# Reshaping a nanobody against ribosomal RNA methyltransferase H

The target, ribosomal RNA large subunit methyltransferase H from Veillonella: MKFSIYCIGKLKEPYLREGVAEFVKRLQPYGGVTITELPESKLGDKPSPSDKQKALYDEGQRLLKYCNPQAFVVLLDVYGKQMSSEELAKRISELEVQGHSEMIFFIGGAFGVSEELRQRAQWKLSISPMTFTHQMVRLVLVEQLYRACKINRNEPYHW

The starting binder, a nanobody: QVQLQESGGGLVQAGGSLRLSCAASGITGSVLLLAWYRQTPGKQRERIAIIILTGIIHYVDSVKGRFTISRDDAKNTMYLQMNSLIPEDTAVYYCNLVAVSGLILEEFWGRGTQVTVSS

Modelled complex:
Amino acid sequence: MKFSIYCIGKLKEPYLREGVAEFVKRLQPYGGVTITELPESKLGDKPSPSDKQKALYDEGQRLLKYCNPQAFVVLLDVYGKQMSSEELAKRISELEVQGHSEMIFFIGGAFGVSEELRQRAQWKLSISPMTFTHQMVRLVLVEQLYRACKINRNEPYHW
Amino acid sequence: QVQLQESGGGLVQAGGSLRLSCAASGITGSVLLLAWYRQTPGKQRERIAIIILTGIIHYVDSVKGRFTISRDDAKNTMYLQMNSLIPEDTAVYYCNLVAVSGLILEEFWGRGTQVTVSS
């Protein structure tokens, strides 16, 4: 399975950049992962509701442009389902057996995601309630994808 | 439920050393990262050292070369070795742990331990 992650903004902390890069490296033998960082929408200090809605729409349209029609699309959403590492590994294996070769994961920005992106998603997952930045979500996602690959191959994964 | 307990704080003269410990209990997932923060009165809490599960370690410039973060996985304990202490290191030190179990992610904090560096 090839993984593609589409996300909003750059990783601002060195430990996040280095942590994500390490898991990207570790995923290479398992089909690899590509990460595409899209620019954040520029809003002032006091964005109106319509400014936020326009930013969401623009972000959603940029993400949808990269959506391979044949890929299985997953949205990381605060209101999505939570899943154990074993459940994630099982689901990935089932998608491979069904003939899927690519999974696309969307991570929205600070204002969430557009309705168009929600409608395209075939699956909605939650990584933890609201206390974590979308940048931390990126680190957790690549770690959990790596863990799922280790589980599906019965390989040890220490610490 | 996860609990974090710091220990090893106290009063030390400038140039001295202290070793802080953070013992974790009740962890039901994998530890994604461990960090040390400190807070001086009237200032926001500052992350000074972090280690992630890959072993990648990062320090802020003010402690780099003087402080060393480490962990002992068998004891579920994180350490902060603080050498060449200066009065500006006086603060309450907090341990921070982020645990992950699948897509479930939780953040935990210790109660803090006081470090006082006298000139």
């Amino acid at each position: 399975m090839k993984f593609s992650i589409y996300c909003i903004g750059k990783l601002k902390e060195p430990y996040l950049r280095e942590g994500v890069a390490e898991f990207v490296k570790r995923l290479q033998p398992y089909g690899g992962v590509t990460i595409t960082e899209l620019p954040e929408s520029k809003l002032g200090d006091k964005p109106s509701p319509s400014d936020k809605q326009k930013a969401l729409y623009d972000e959603g349209q940029r993400l949808l442009k990269y959506c391979n029609p044949q890929a299985f699309v997953v949205l990381l959403d605060v209101y999505g389902k939570q899943m154990s590492s074993e459940e994630l590994a099982k689901r990935i294996s089932e998608l491979e057996v069904q003939g899927h070769s690519e999974m696309i994961f969307f991570i929205g920005g600070a204002f969430g995601v557009s309705e168009e992106l929600r409608q395209r998603a075939q699956w909605k997952l939650s990584i933890s309630p609201m206390t974590f930045t979308h940048q931390m979500v990126r680190l957790v996602l690549v770690e959990q994808l790596y863990r799922a690959c280790k589980i599906n191959r019965n390989e040890p994964y220490h610490w | 439920q996860v609990q974090l307990q710091e220990s090893g704080g106290g009063l030390v003269q400038a140039g001295g050393s202290l070793r802080l410990s953070c013992a974790a209990s009740g962890i039901t997932g994998s530890v994604l990262l461990l960090a040390w923060y400190r807070q001086t009165p009237g200032k926001q809490r500052e992350r000074i050292a972090i280690i992630i599960l890959t072993g990648i370690i990062h320090y802020v410039d003010s402690v780099k070369g003087r402080f060393t973060i480490s962990r002992d996985d068998a004891k579920n304990t994180m350490y902060l070795q603080m050498n060449s202490l200066i009065p500006e290191d006086t603060a309450v030190y907090y341990c921070n742990l982020v645990a992950v179990s699948g897509l479930i992610l939780e953040e935990f904090w210790g109660r803090g331990t006081q470090v006082t560096v006298s000139s």

The site spans several target helices and loops. The binder's first two recognition loops, CDR1 and CDR2, meet helices carrying the target's Y15, F23 and L139, and its terminal W159 lies against CDR1 and the framework. CDR3 runs alongside the target loop containing S128 and F132.

Numbering is sequential along each chain and follows no antibody scheme. All structures and binding changes here are computational predictions, not experimental observations.

## 1. T54I

Q: The binder's T54, in CDR2, rests against the target's E22 and F23. What does T54I do?

A: Predicted affinity increases, and this variant becomes the running best. I54 keeps both neighbors and also reaches the target's R26. Replacing a hydroxyl with more hydrocarbon probably suits the aromatic ring and the carbon stems of the charged residues.

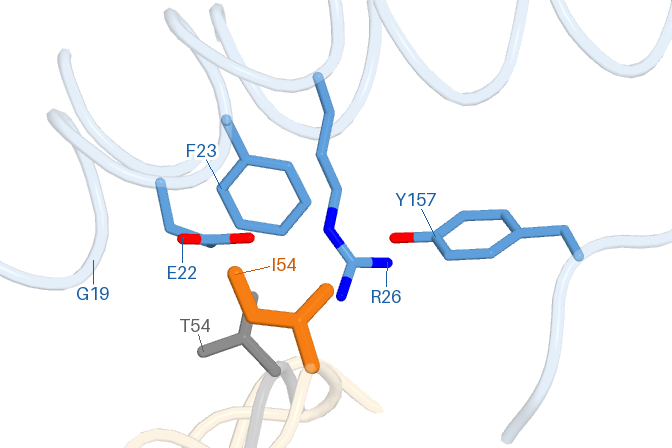
T54I near the target's E22, F23 and R26, with the old side chain gray, the new one orange and target residues blue. Each close-up shows one of several predicted models, with close polar atoms joined by dashes; only those that persist from model to model count as bonds in the text.

## 2. S30T

Q: In CDR1, S30 hydrogen-bonds to the target's R147. How does S30T fare?

A: Predicted binding stays about the same, so S30 remains. Threonine touches R147 without the hydrogen bond, perhaps trading one modest interaction for another.

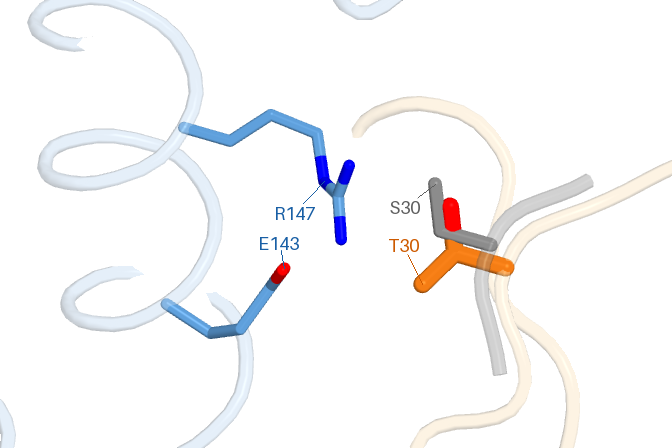
S30T beside the target's E143 and R147.

## 3. I52L and L53V

Q: In CDR2, I52 touches the target's Y15, while L53 meets its Y157 and W159. What happens with I52L and L53V together?

A: The pair is predicted to improve binding and joins the running best. L52 keeps Y15 and adds the target's L139, while the shorter V53 retains only W159. The binder's I27 now reaches W159 too. These nonpolar shapes may fit more snugly, though neither change can be credited alone.

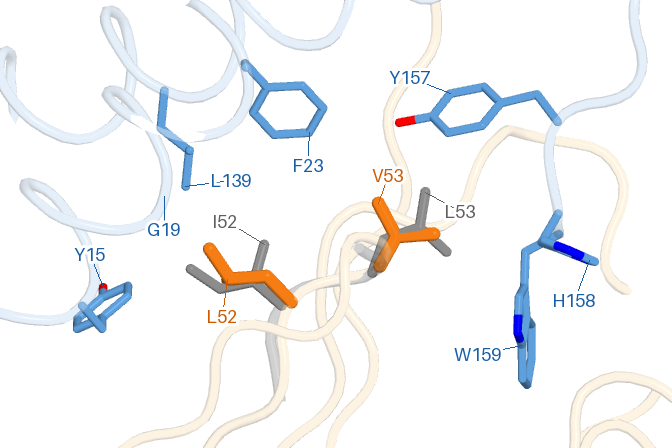
I52L and L53V among the target's Y15, L139, Y157 and W159.

## 4. L103S and L105S

Q: In CDR3, L103 nestles among the target's L76, L125, I127, V140, L141 and Q144, and L105 lies against its S128, F132, M136 and V140. What follows from L103S and L105S?

A: A predicted loss, so both leucines stay. S103 keeps the backbone pairing with the target's S128 and adds hydrogen bonds to the backbone of its M83 and S126, but sheds much of the nonpolar contact. S105 touches only F132. The new bonds probably cannot repay the lost hydrophobic burial, although each position's share is unknown.

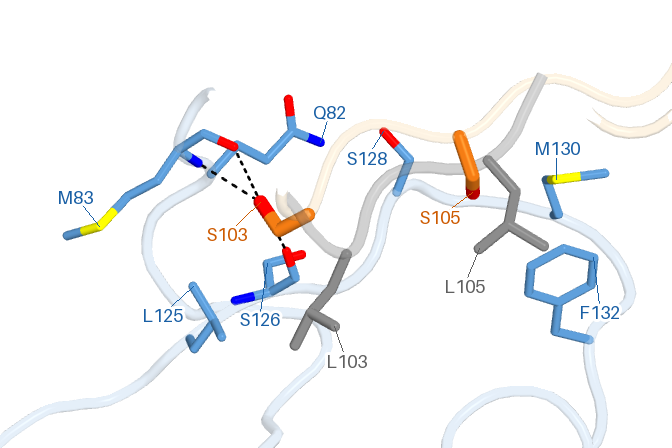
L103S and L105S with the target's M83, L125, S126, S128 and F132.

## 5. I56V

Q: CDR2's I56 leans on the target's E18 and E22. Does I56V make a difference?

A: The change is predicted to be harmless, but the running best keeps I56. Valine, one carbon smaller, holds E18 and loses E22, while the binder's H58 gains a hydrogen bond to E18. The lost contact may be minor, or offset by that bond.

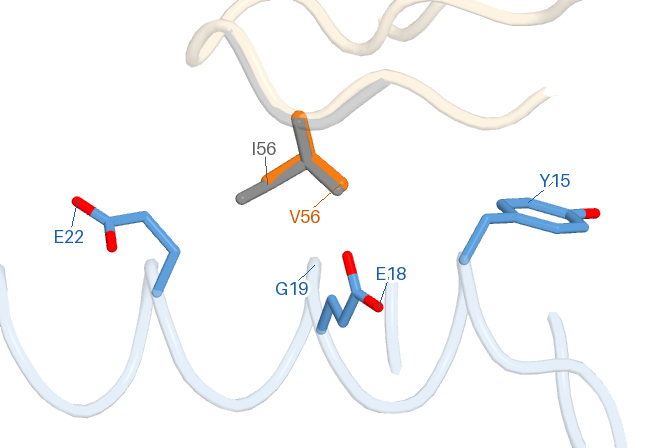
I56V next to the target's E18 and E22.

## 6. L103F

Q: The binder's L103 occupies the largely nonpolar pocket around the target's L125, I127 and L141. What is the effect of L103F?

A: Predicted affinity holds roughly steady, and leucine stays. F103 preserves the backbone bond to the target's S128, gaining its L88 and losing V140. In this setting, the pocket seems to accept a ring without rewarding it.

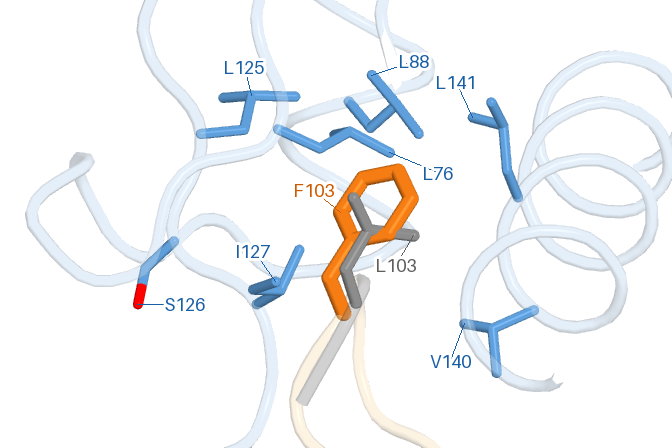
L103F amid the target's L88, L125, I127, V140 and L141.

## 7. G29S

Q: G29, in CDR1, makes no lasting contact with the target. What does G29S bring?

A: There is no clear predicted change, and glycine is retained. Serine finds no steady partner either, which probably explains the indifference.

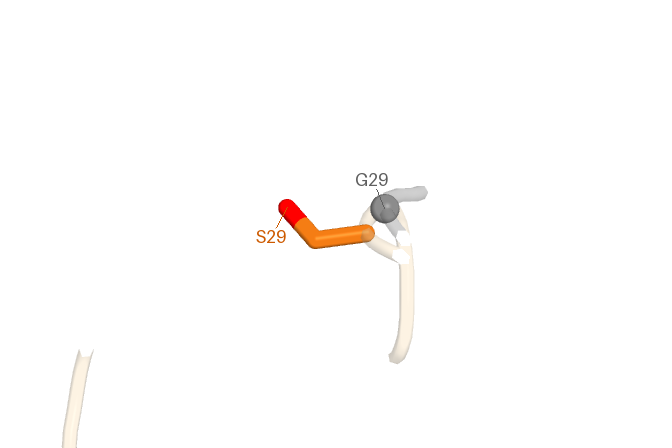
G29S, with no target residue close enough to draw.

## 8. G102L

Q: The backbone of CDR3's G102 hydrogen-bonds to the target's S85 and Q144. How does G102L turn out?

A: It is predicted to impair binding and is set aside. L102 touches the target's M83 and S84, but both hydrogen bonds disappear, and the binder's L103 and I104 lose some contacts. Leucine may offer too little to pay for that rearrangement.

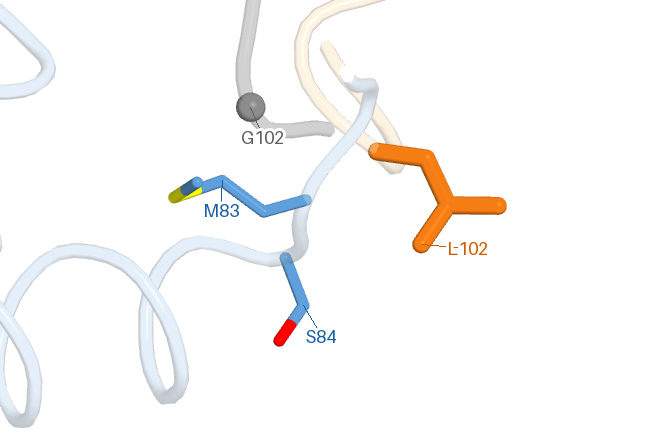
G102L by the target's M83 and S84, with the old binder laid onto the new pose.

## 9. I104Y

Q: I104, also in CDR3, contacts the target's Q82, S126 and I127. What comes of I104Y?

A: The prediction is essentially level, so I104 remains. Tyrosine keeps Q82 and I127 and exchanges S126 for the target's S128 and P129. This stretch of loop appears to accommodate either side chain.

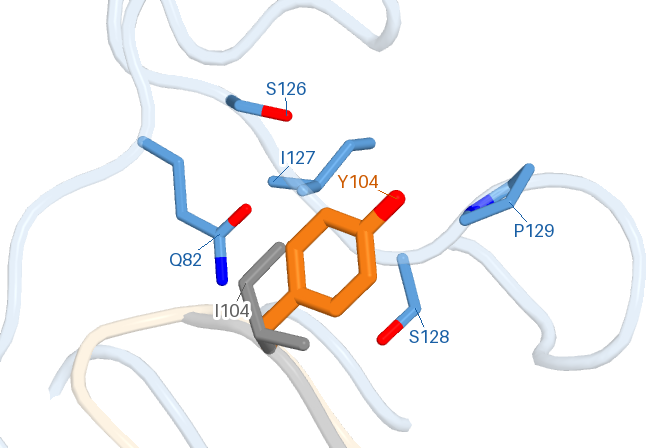
I104Y alongside the target's Q82 and S126 through P129.

## 10. L105Y

Q: The binder's L105 covers the target's S128, F132, M136 and V140. Where does L105Y leave things?

A: It is predicted to be harmless, with no clear advantage, and is not adopted. Y105 covers the same residues and makes a backbone hydrogen bond to S128. Its ring plausibly supplies the nonpolar surface that leucine did.

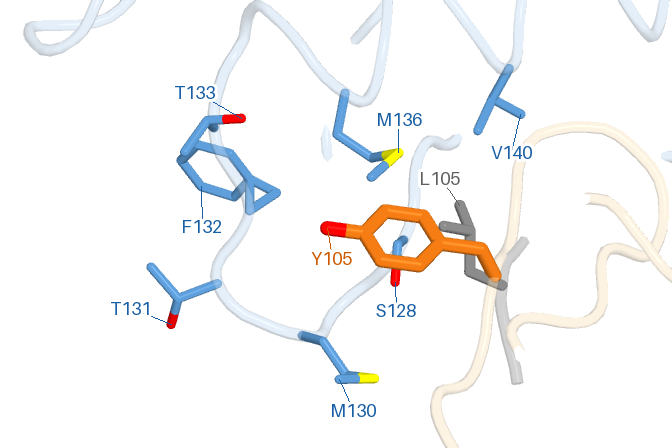
L105Y against the target's S128, F132, M136 and V140.

## 11. G102Q

Q: The binder's G102 still bonds through its backbone to the target's S85 and Q144. What does G102Q do?

A: It gives a predicted gain and enters the running best. Like leucine, glutamine gives up those bonds and touches the target's M83 and S84, so these contacts do not explain the opposite outcomes. A polar amide may suit this spot better, or the benefit may come through the binder's I104, which now reaches the target's M130.

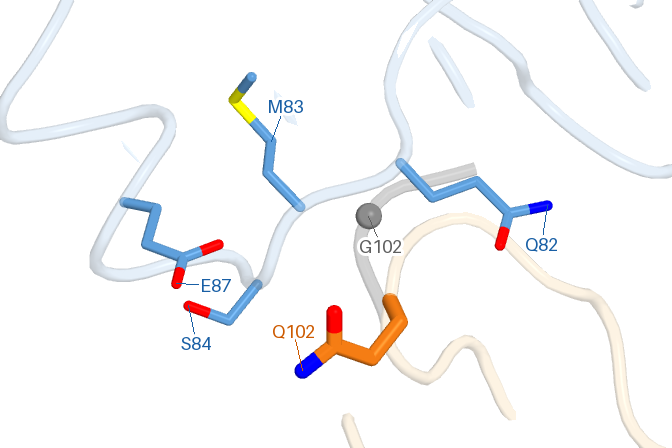
G102Q near the target's Q82, M83, S84 and E87, with the old binder laid onto the new pose.

## 12. L103F with Q102 in place

Q: The binder's L103 now touches the target's S126, I127 and Q144 and pairs with the S128 backbone. How does L103F fare here?

A: Predicted affinity decreases, so leucine stays. The ring reaches the target's L88, L125, V140 and L141. However, the binder's I104 loses the target's Q82 and M130, and L105 loses its own backbone pairing with S128. A ring that was tolerated beside glycine may be harder to fit beside the less flexible glutamine.

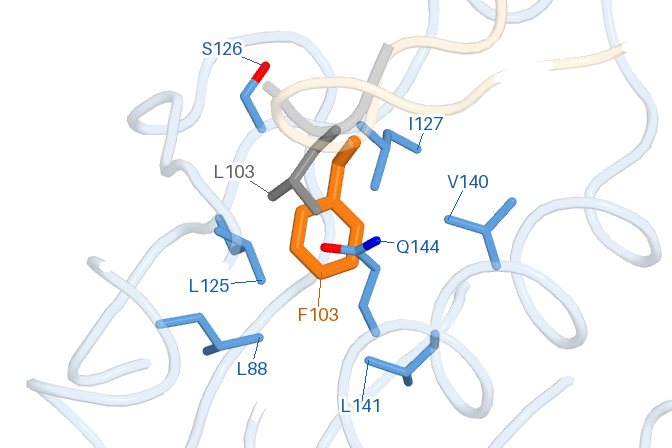
L103F surrounded by the target's L88, L125, V140, L141 and Q144.

## 13. S101E

Q: CDR3's S101 has no steady partner on the target. Does S101E matter?

A: The change is predicted to be harmful and is dropped. Glutamate finds no partner either, so direct contacts leave the result unexplained. The binder's L105 loses its backbone pairing with the target's S128, suggesting an indirect effect, perhaps of the added charge.

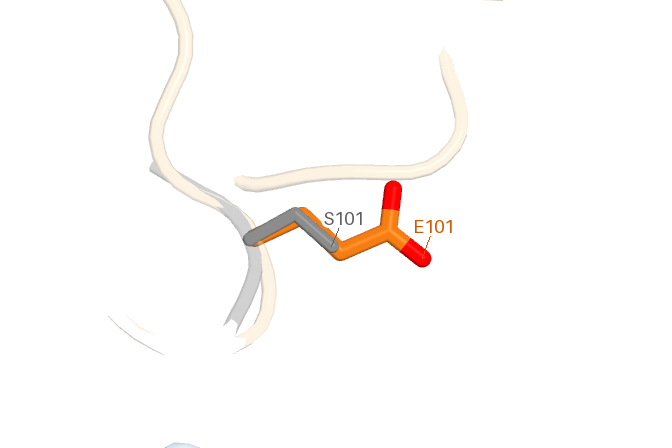
S101E, with no target residue near enough to show.

## 14. L33F and S101E

Q: CDR1's L33 only grazes the target's Y15, and S101 has no lasting contact. What do L33F and S101E do together?

A: The result is a predicted loss, and neither is kept. F33 meets the target's M136, while E101 remains unengaged. Since S101E was unfavorable alone, it could account for the outcome, leaving the ring's role uncertain.

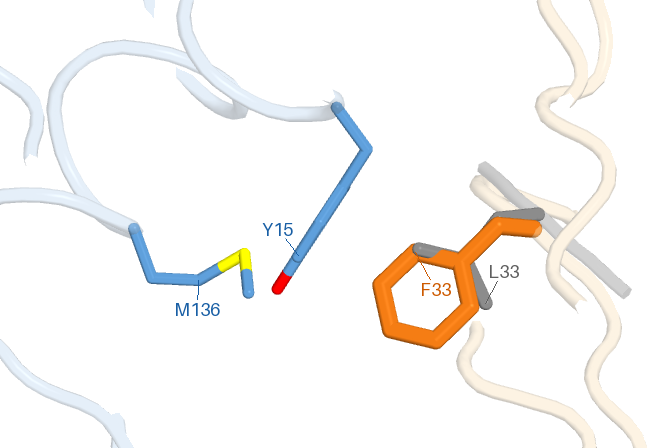
L33F with the target's Y15 and M136.

## 15. V53P

Q: CDR2's V53 sits against the target's W159. What happens with V53P?

A: Predicted affinity decreases sharply, and valine stays. Proline still touches W159, but the binder's I27 and D73 lose that tryptophan, and S30 loses the target's R147. Proline restricts the backbone and lacks an amide hydrogen, so it may distort CDR2 and unsettle the surrounding interface.

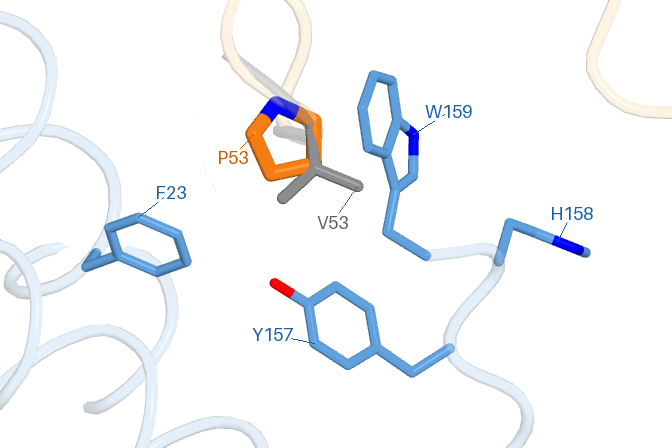
V53P beside the target's F23, Y157, H158 and W159.

## 16. L33F and L103F

Q: The binder's L33 skims the target's Y15, while L103 contacts its S126, I127 and Q144. How does L33F combine with L103F?

A: This variant is predicted to impair binding, leaving the running best unchanged. F33 again meets the target's M136, and F103 spreads across the pocket, with the same losses at the binder's I104 and L105 as in variant 12. L103F is the likely cause, and L33F does not rescue it.

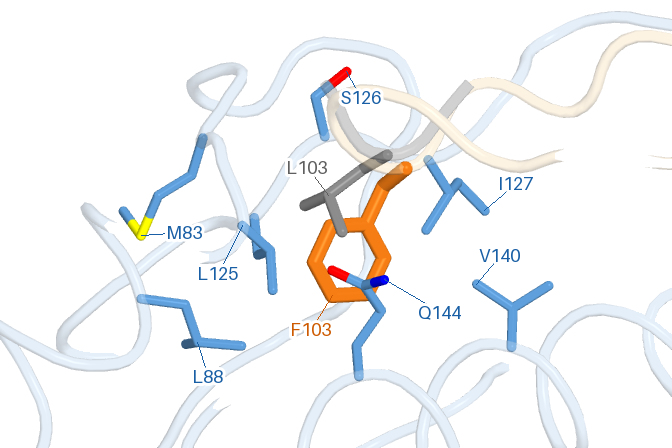
L103F among the target's L88, L125, I127, V140 and Q144.

## The final design

The overall best carries I52L, L53V, T54I and G102Q, with a large predicted gain over the start and a confidently modelled interface.

Its sequence: QVQLQESGGGLVQAGGSLRLSCAASGITGSVLLLAWYRQTPGKQRERIAIILVIGIIHYVDSVKGRFTISRDDAKNTMYLQMNSLIPEDTAVYYCNLVAVSQLILEEFWGRGTQVTVSS

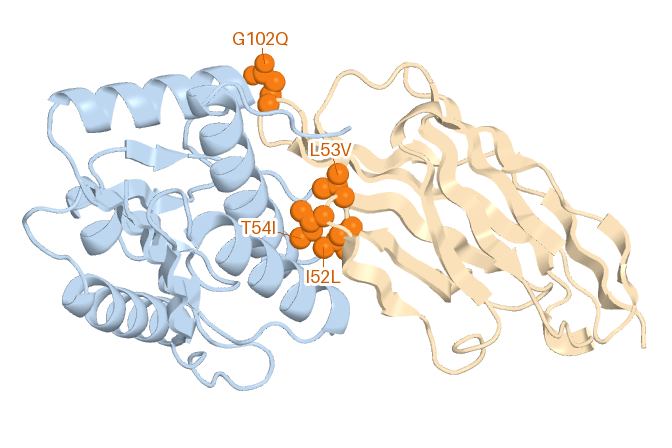
The whole final complex, with the target pale blue, the binder pale orange and side chains that differ from the start as orange spheres.

## What this target wants

In CDR2, the predictions favor branched, nonpolar side chains: isoleucine at 54 against the target's E22, F23 and R26, and the L52 and V53 pair against its L139 and W159. Several CDR1 and framework residues also gather around W159, while the binder's R47 forms a salt bridge with the target's E13, though their individual contributions are untested.

In CDR3, they favor glutamine at 102 and sizeable hydrophobic side chains at 103 and 105, whose backbones pair with the target's S128. Leucine serves at both. Tyrosine is tolerated at 104 or 105, at least with G102 present, but adds no clear benefit.

The predictions argue most strongly against proline at 53. They also disfavor serines at 103 and 105 together, glutamate at 101, leucine at 102, and phenylalanine at 103 beside Q102. A larger side chain can touch more of this target and still lower predicted affinity, so its effect on neighboring contacts deserves as much attention as its own.